# Shaping a helical minibinder against a pentapeptide repeat protein

The target, a pentapeptide repeat-containing protein from an unclassified Streptomyces, or possibly one domain of it: MPLAGTDLTGTDLKGVYLGYADLRECSLRGCDLSDASLTGADLTGADMTGATLTGVNAGLSDLTGADLRDVRADDAVLSRARLVRTTLRGASLRRAKLLAADLTDADLTDADLSSAVLIGARTDGAVMTGTRTDGVRRGSLRP

The starting binder, 76 residues long: MKTPEEQANEIGISLFILALKSGDLDEVEKEMKKETKKFVKDNGLDPKKPPKEAERMIKVLDEAMILKDEIEKELQ

In silico complex, binder last:
């Protein structure tokens, strides 16, 4: 689904299926993507600032260089997502599944990862200043 | 004949067992990608629009990884 560069700011996308959509560099600012499927979607460079991603299925997605500042992503599934150089400043990721996710060089400043699962995740170069990690399950981190 | 849903469940169970037996998460992930490609081909699906069943395989593999971590903690 070719949606690259599209401005979807503030749109209600609750429960929508956007699996493997091309969402490169689109604006999803303030969107409600609760319980949506973004599985395998290309979100590289997308602006998702302030979006609601509660319960979103975003496994295998590519969020490289995306802006997820202040998103609400509690209970999100981000397993095996690429979050390389992604900004997650102030994001809420409580109970999120990040198994085997690639967080290389991600900015998690002031993010809330309480009870998140990071088993197998890669966190080289990630910024964790002020990040809440209560109850995080780290297991073996991927080198 | 198995439905796509049943096939996906069997793939997830196989990956779950592999995760429990293997200490190599890269091996498990490589096998998942291989099985997903085969599933898409075997069911005549669009490789650019992976089936909703892929979400189920991810969920099963996540549960296997969580269980394996719990088991390893108990054995330490």
């Amino acid at each position: 689904m070719p949606l690259a560069g599209t401005d979807l700011t503030g749109t209600d996308l609750k429960g929508v299926y956007l699996g493997y959509a091309d969402l490169r560099e689109c604006s999803l600012r303030g969107c409600d993507l609760s319980d949506a499927s973004l599985t395998g979607a290309d979100l590289t460079g997308a602006d998702m600032t302030g979006a609601t991603l509660t319960g979103v299925n975003a496994g295998l997605s590519d969020l490289t260089g995306a802006d997820l500042r202040d998103v609400r992503a509690d209970d999100a599934v981000l397993s095996r997502a690429r979050l390389v150089r992604t900004t997650l400043r102030g994001a809420s990721l409580r109970r999120a599944k990040l198994l085997a996710a690639d967080l290389t060089d991600a900015d998690l400043t002031d993010a809330d990862l309480s009870s998140a699962v990071l088993i197998g995740a890669r966190t080289d170069g990630a910024v964790m200043t002020g990040t809440r990690t209560d109850g995080v399950r780290r297991g073996s981190l991927r080198p | 004949m198995k439905t796509p849903e049943e096939q996906a469940n069997e793939i997830g169970i196989s990956l779950f067992i592999l995760a429990l037996k293997s200490g190599d998460l890269d091996e498990v992930e490589k096998e998942m990608k291989k099985e997903t490609k085969k599933f898409v081909k075997d069911n005549g699906l669009d490789p650019k629009k992976p089936p909703k069943e892929a979400e189920r395989m991810i969920k099963v593999l996540d549960e296997a990884m969580i269980l394996k971590d719990e088991i390893e903690k108990e054995l330490q």

The site lies across the target's loops. It offers aromatic rings (Tyr17, Tyr20), small polar groups (Ser37, Thr39, Asn57, Ser79), hydrophobic side chains (Leu60, Leu99, Ala100, Val117, Ile119, Leu141) and positive charges (Arg80, Lys97, Arg137, Arg142).

Every structure and binding outcome here is computed rather than measured. Each trial applies three swaps to the current lead, initially the starting binder, which the model cannot place reliably on the target.

## The binder's second and third helices

Trial 1: what comes of changing leucine 25 to tyrosine in helix 2, with glutamate 55 to serine and isoleucine 66 to tryptophan in helix 3?

Result: The variant is predicted to bind worse. Neither it nor the lead docks convincingly, so contacts cannot explain the difference.

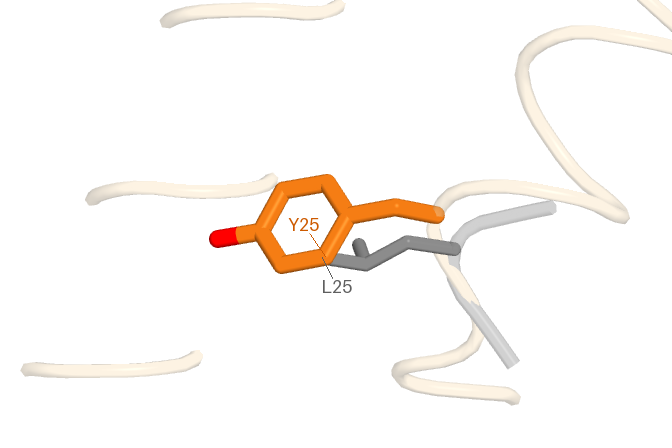
Leucine 25 to tyrosine, with the old binder laid onto the new pose; old side chains are gray, new ones orange and target residues blue, though none is near enough to appear here. Only one of the repeated predictions is pictured each time, with dashes for its possible hydrogen bonds; the text counts only contacts that most of the models share.

Trial 2: how about the modest swaps glutamate 29 to aspartate in helix 2, and isoleucine 58 to valine and aspartate 62 to asparagine in helix 3?

Result: Predicted binding is worse. Two side chains shorten and one loses its charge, but there is still no dependable pose to interpret.

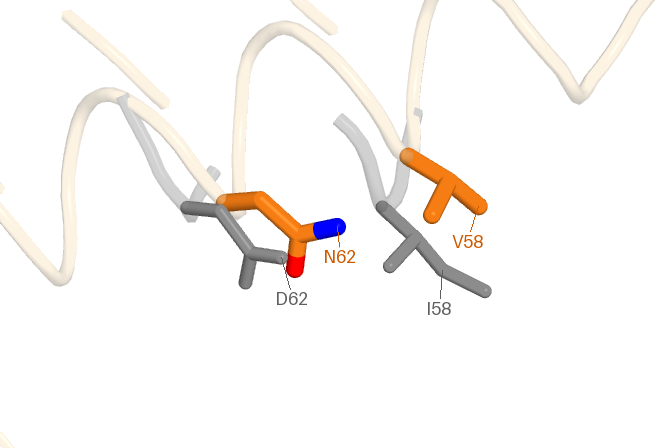
Aspartate 62 to asparagine and isoleucine 58 to valine, with the old binder laid onto the new pose and no target residue within range.

Trial 3: what if we change glutamate 29 to lysine, loop proline 50 to valine and isoleucine 58 to tyrosine?

Result: This too is expected to bind worse. Its placement remains uncertain, and the starting binder stays the lead.

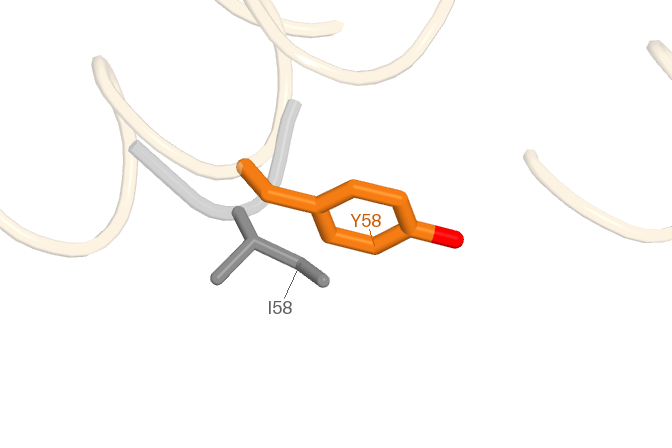
Isoleucine 58 to tyrosine, with the old binder laid onto the new pose and no target residue close enough to draw.

Trial 4: what about glutamate 29 to phenylalanine, plus alanine 54 to valine and lysine 73 to glutamate in helix 3?

Result: The design is predicted to bind far better and becomes the current lead. It now has a defined pose, with Phe29 resting against the target's Leu60, Arg80 and Ala100. Glu73 forms a salt bridge with target Arg137, while Val54 only grazes target Thr39 and Leu60.

A flat ring suits hydrophobic neighbors and the long side chain of an arginine, and an acid can pair with Arg137 where lysine would be repelled. Both plausibly help, though the swaps arrive together and none can claim the gain.

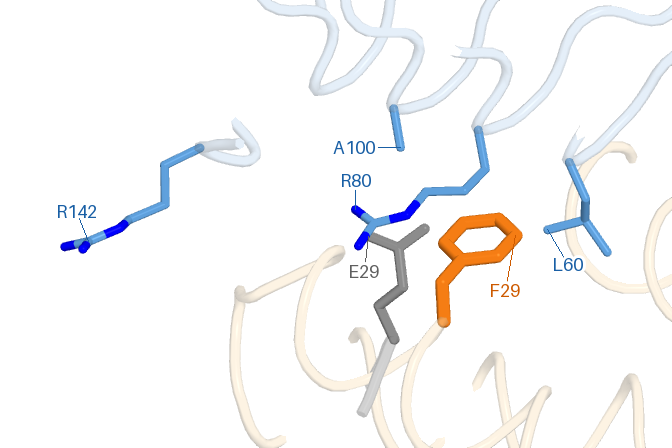
Glutamate 29 to phenylalanine, beside target Leu60, Arg80, Ala100 and Arg142.

## Around the target's Arg80 and Ile119

Trial 5: how does the lead take leucine 25 to aspartate and aspartate 26 to glutamine in helix 2, with lysine 48 to tryptophan in a loop?

Result: It is predicted to bind far worse, and the pose becomes unreliable. In the lead, Leu25 nestles against target Ala100, Ile119 and Leu141, Asp26 pairs with target Arg80, and Lys48 has no stable contact. Putting charge on a hydrophobic patch while neutralizing a salt bridge may account for the drop.

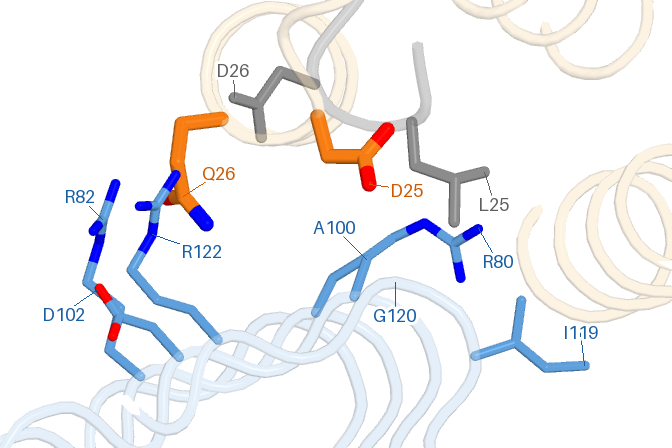
Leucine 25 to aspartate and aspartate 26 to glutamine, near target Arg80, Ala100 and Ile119.

Trial 6: what follows from phenylalanine 29 to leucine, with aspartate 62 to methionine and aspartate 69 to phenylalanine in helix 3?

Result: Modelled binding is far worse, with no clear docking position. The lead's Asp62 hydrogen-bonds to target Ser79 and touches Leu99, and its Asp69 lies against target Ile119 while pairing with Arg137. Nonpolar replacements cannot reproduce those polar bonds, and leucine lacks the broad face of Phe29.

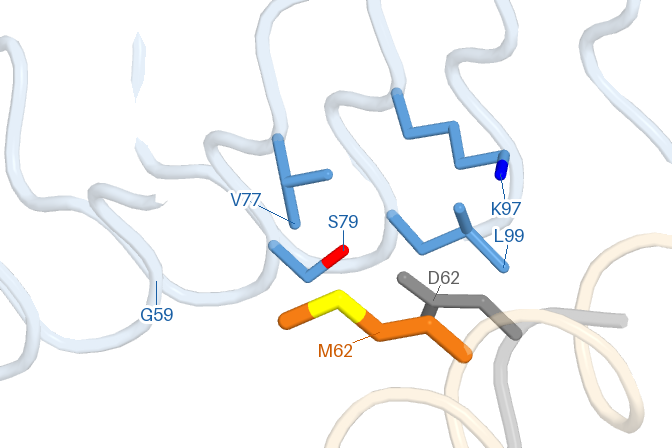
Aspartate 62 to methionine, laid onto the earlier pose near target Ser79, Lys97 and Leu99.

Trial 7: what happens with phenylalanine 29 to lysine, proline 50 to leucine and aspartate 69 to tyrosine?

Result: The prediction is far worse binding, again without a trustworthy pose. Lysine would bring positive charge beside target Arg80, and tyrosine cannot keep the salt bridge to Arg137. The lead's Pro50 also sits against target Tyr20 and makes a backbone hydrogen bond to Tyr17, an arrangement its rigid ring may support.

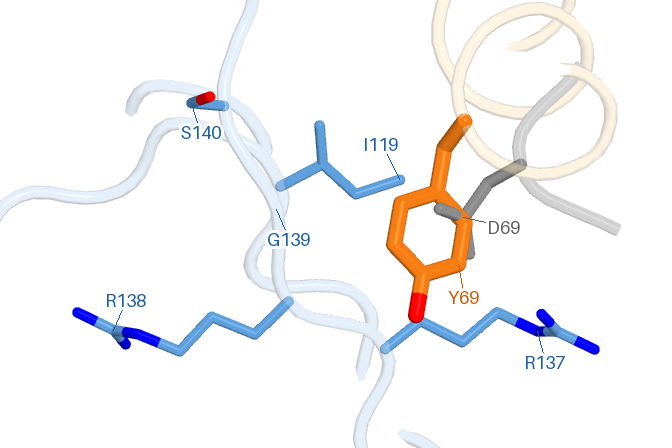
Aspartate 69 to tyrosine, with target Ile119, Arg137 and Gly139.

## The polar patch and the hydrophobic surface

Trial 8: what do aspartate 24 to phenylalanine, in the loop before helix 2, and glutamate 55 to tyrosine and methionine 65 to leucine, in helix 3, do together?

Result: The variant is predicted to bind far worse. Glu55 hydrogen-bonds to target Ser37 and Thr39 in the lead, but Tyr55 keeps only the contact with Asn57, suggesting that a bulky ring fits these small hydroxyl groups poorly.

Phe24 gains a contact with target Arg142, and Leu65 touches target Leu99 and Leu141 as methionine does. Elsewhere, binder Phe29 loses target Leu60 and binder Lys52 loses target Tyr17.

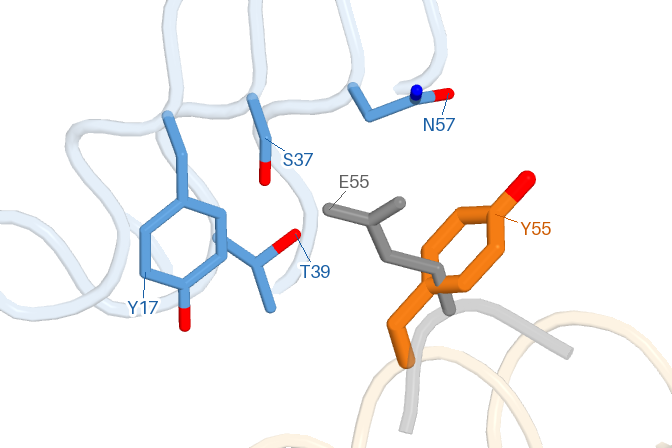
Glutamate 55 to tyrosine, among target Tyr17, Ser37, Thr39 and Asn57.

Trial 9: how do aspartate 26 to methionine, phenylalanine 29 to lysine and isoleucine 66 to leucine fare?

Result: Far worse binding is predicted, and the binder has no settled position. Target Arg80 loses its acidic partner and would face a lysine, a likely source of trouble. The lead's Ile66 fits against target Lys97 and Val117, but whether leucine could serve there cannot be separated from the other swaps.

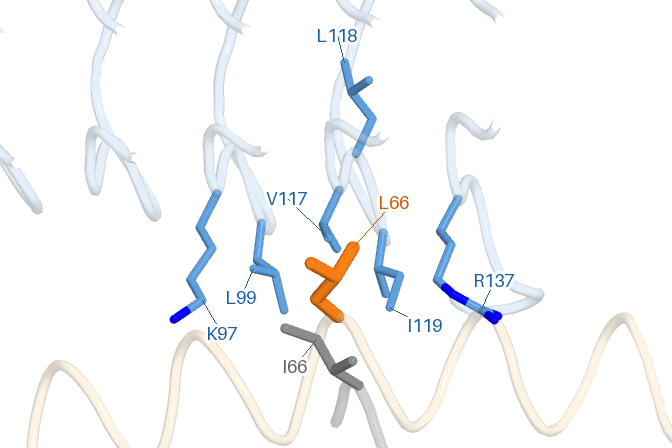
Isoleucine 66 to leucine, laid onto the earlier pose by target Lys97, Leu99 and Val117.

Trial 10: what about leucine 25 to glutamate, phenylalanine 29 to aspartate and proline 50 to isoleucine?

Result: This design is predicted to bind worse, although it stays docked. Both new acids form salt bridges with target Arg80, and binder Asp26 switches to target Arg142. Glu25 touches target Ala100 and Arg142 but gives up Ile119 and Leu141, the ring's packing at 29 disappears, and Ile50 merely brushes target Tyr17.

Binder Met32 and Leu61 pick up target Leu60 and Arg80 respectively, while binder Lys52 and Met65 lose Tyr17 and Leu141. The added charge pairs seem to make up for only part of the lost packing.

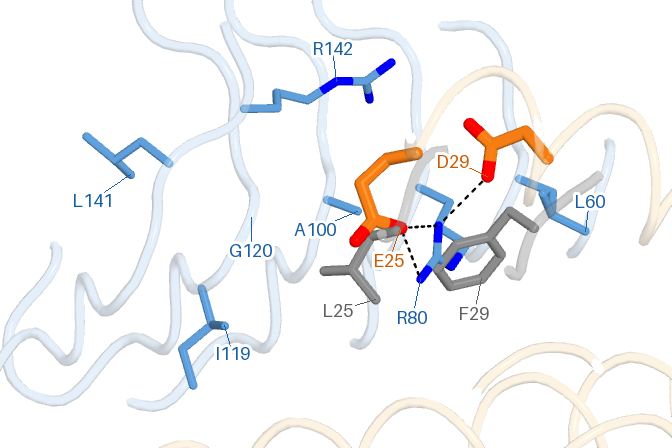
Leucine 25 to glutamate and phenylalanine 29 to aspartate, near target Leu60, Arg80, Ala100 and Arg142.

## The target's Arg137 and its neighbors

Trial 11: what is the effect of glutamate 55 to asparagine, aspartate 69 to glutamate and glutamate 73 to leucine?

Result: The model expects far worse binding. Asn55 keeps the hydrogen bonds to target Ser37 and Thr39 but not the packing on Thr39 and Asn57. Glu69 lies against target Ile119 and Gly139 without pairing with Arg137, and Leu73 makes no lasting contact.

Binder Glu70 takes over Arg137, and binder Lys52 slips off target Tyr17. Losing the original salt bridges may matter, and position 69 suggests that an acid needs the right reach as well as the right charge.

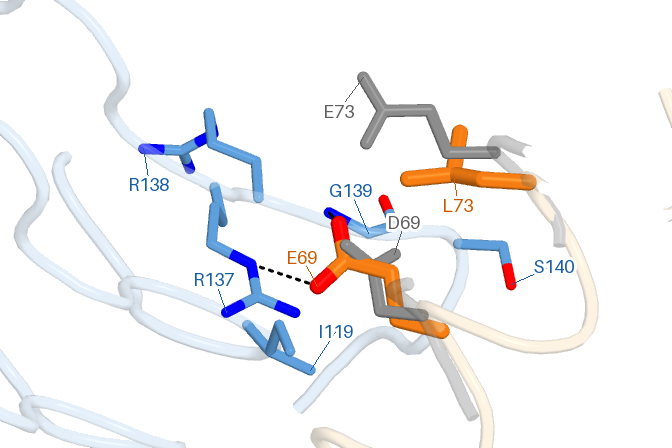
Aspartate 69 to glutamate and glutamate 73 to leucine, around target Ile119, Arg137 and Gly139.

Trial 12: how about aspartate 24 to glutamate, with lysine 52 to methionine and glutamate 72 to methionine in helix 3?

Result: Predicted binding is far worse, and the pose is no longer dependable. In the lead, Lys52 leans on target Tyr17, Glu72 just reaches target Ser140, and Asp24 has no consistent partner. Such light contacts do not explain so large a loss.

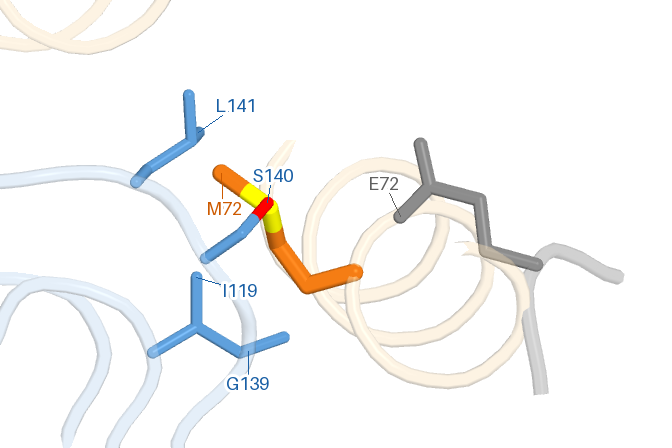
Glutamate 72 to methionine, laid onto the earlier pose near target Gly139, Ser140 and Leu141.

Trial 13: what comes of aspartate 26 to glutamate, isoleucine 66 to arginine and glutamate 70 to proline?

Result: The variant is predicted to bind far worse and cannot be placed with confidence. Arginine would replace hydrophobic packing with a positive charge near target Lys97. Glu70 has only marginal contact with target Arg137, but proline could distort helix 3, and the longer acid at 26 may meet target Arg80 differently.

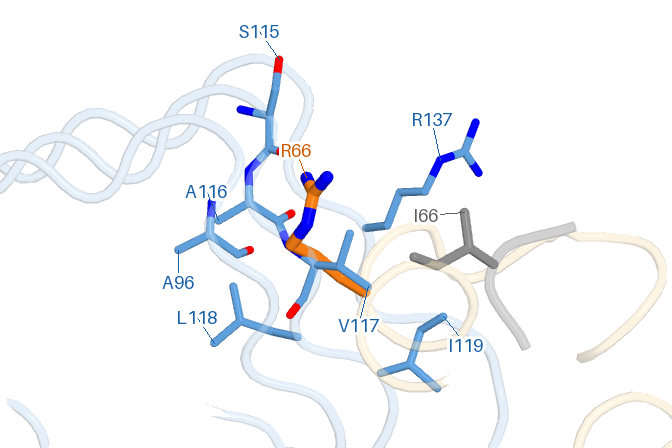
Isoleucine 66 to arginine, laid onto the earlier pose near target Val117, Ile119 and Arg137.

## The binder's loops and their adjoining helices

Trial 14: what if we change proline 50 to glycine, lysine 52 to glutamate and glutamate 70 to serine?

Result: Computed binding is far worse, with no firm pose. In the lead, Pro50 and Lys52 engage the target's Tyr20 and Tyr17. A more flexible loop and a reversed charge could unsettle that end of the interface.

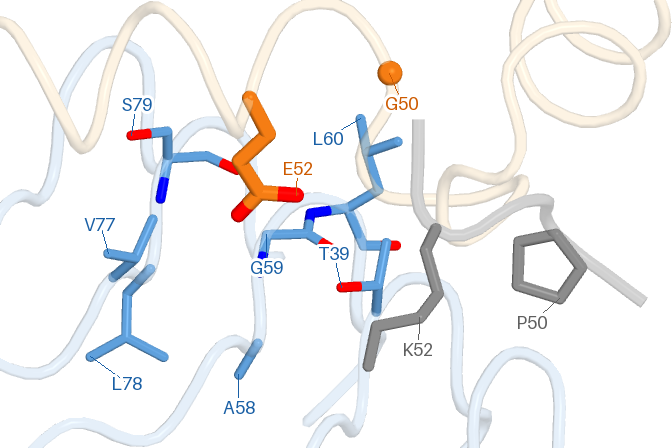
Proline 50 to glycine and lysine 52 to glutamate, laid onto the earlier pose with target Thr39, Leu60 and Val77.

Trial 15: how do aspartate 24 to glutamate, leucine 25 to glutamate and aspartate 62 to glutamate perform?

Result: They are predicted to make binding far worse, leaving the placement uncertain. Leu25's hydrophobic side chain is gone, and a longer acid at 62 may overshoot target Ser79. Glu25 is compatible with docking in trial 10, so it is unlikely to be the whole story.

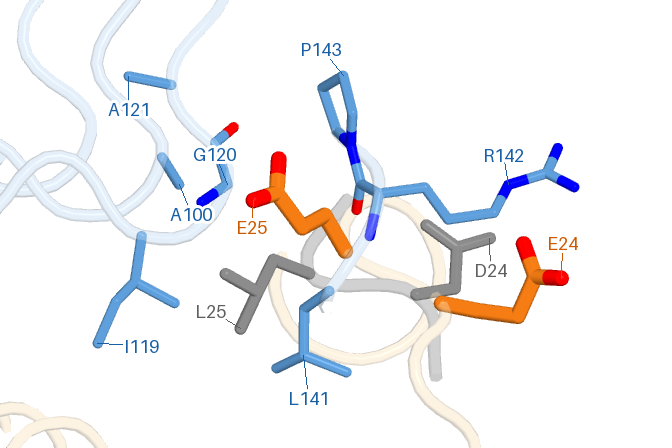
Leucine 25 to glutamate and aspartate 24 to glutamate, laid onto the earlier pose near target Ala100, Ile119, Leu141 and Arg142.

Trial 16: what about serine 22 to threonine in helix 1, with glutamate 55 to aspartate and methionine 65 to isoleucine?

Result: The design is predicted to bind better and becomes the current lead. Asp55 retains the hydrogen bonds to target Ser37 and Thr39 and the contact with Asn57, though it no longer packs against Thr39. Ile65 keeps target Leu99 and Leu141 and adds Ile119, so its branched shape may fill this surface better.

Thr22, like serine, has no regular contact. Next to it, however, binder Gly23 gains a backbone hydrogen bond with target Arg142, and binder Asp24 now lies against that arginine and forms a salt bridge with it. The three swaps share the credit.

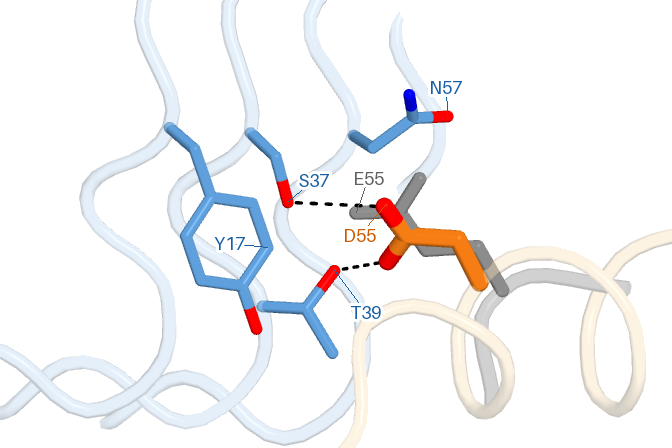
Glutamate 55 to aspartate, with target Tyr17, Ser37, Thr39 and Asn57.

## What this target wants

The best design carries the swaps from trials 4 and 16. It is predicted to bind far better than the start, with a confidently modelled interface.

Its sequence: MKTPEEQANEIGISLFILALKTGDLDEVFKEMKKETKKFVKDNGLDPKKPPKEVDRMIKVLDEAIILKDEIEEELQ

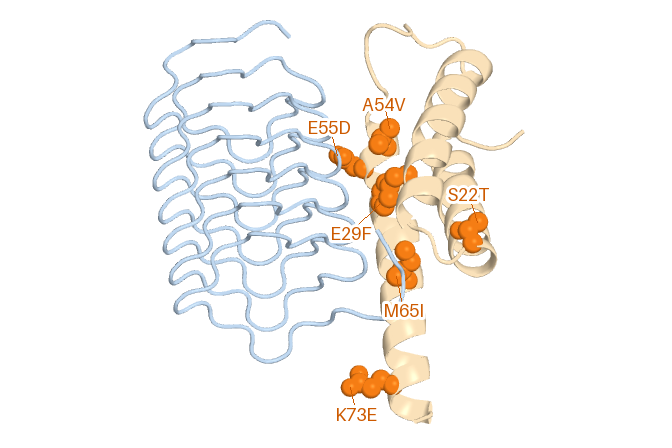
The final complex, with the target pale blue, the binder pale orange and side chains that differ from the start as orange spheres.

The predictions favor hydrophobic packing along helices 2 and 3. The binder's Phe29 covers target Leu60, Arg80 and Ala100, while its Leu25 and Ile65 share target Ile119 and Leu141. Binder Ile58 meets target Gly59 and Leu60, and binder Ile66 meets target Lys97 and Val117. At one end, the binder's Pro50 and Lys52 rest on the target's tyrosines.

Around that packing, they favor acids of suitable length. Binder Asp24 pairs with target Arg142, which also bonds to the backbone of binder Gly23 and Leu25. Binder Asp26 pairs with target Arg80, and binder Asp69 and Glu73 with target Arg137. The binder's Asp55 and Asp62 supply hydrogen bonds to the target's Ser37, Thr39 and Ser79.

Since no swap is tested alone, the cautions are inferences. The predictions argue against charge at binder positions 25, 29 and 66, against trading the interface acids for neutral or bulky side chains, and against replacing Pro50. Even aspartate and glutamate should not be assumed interchangeable here.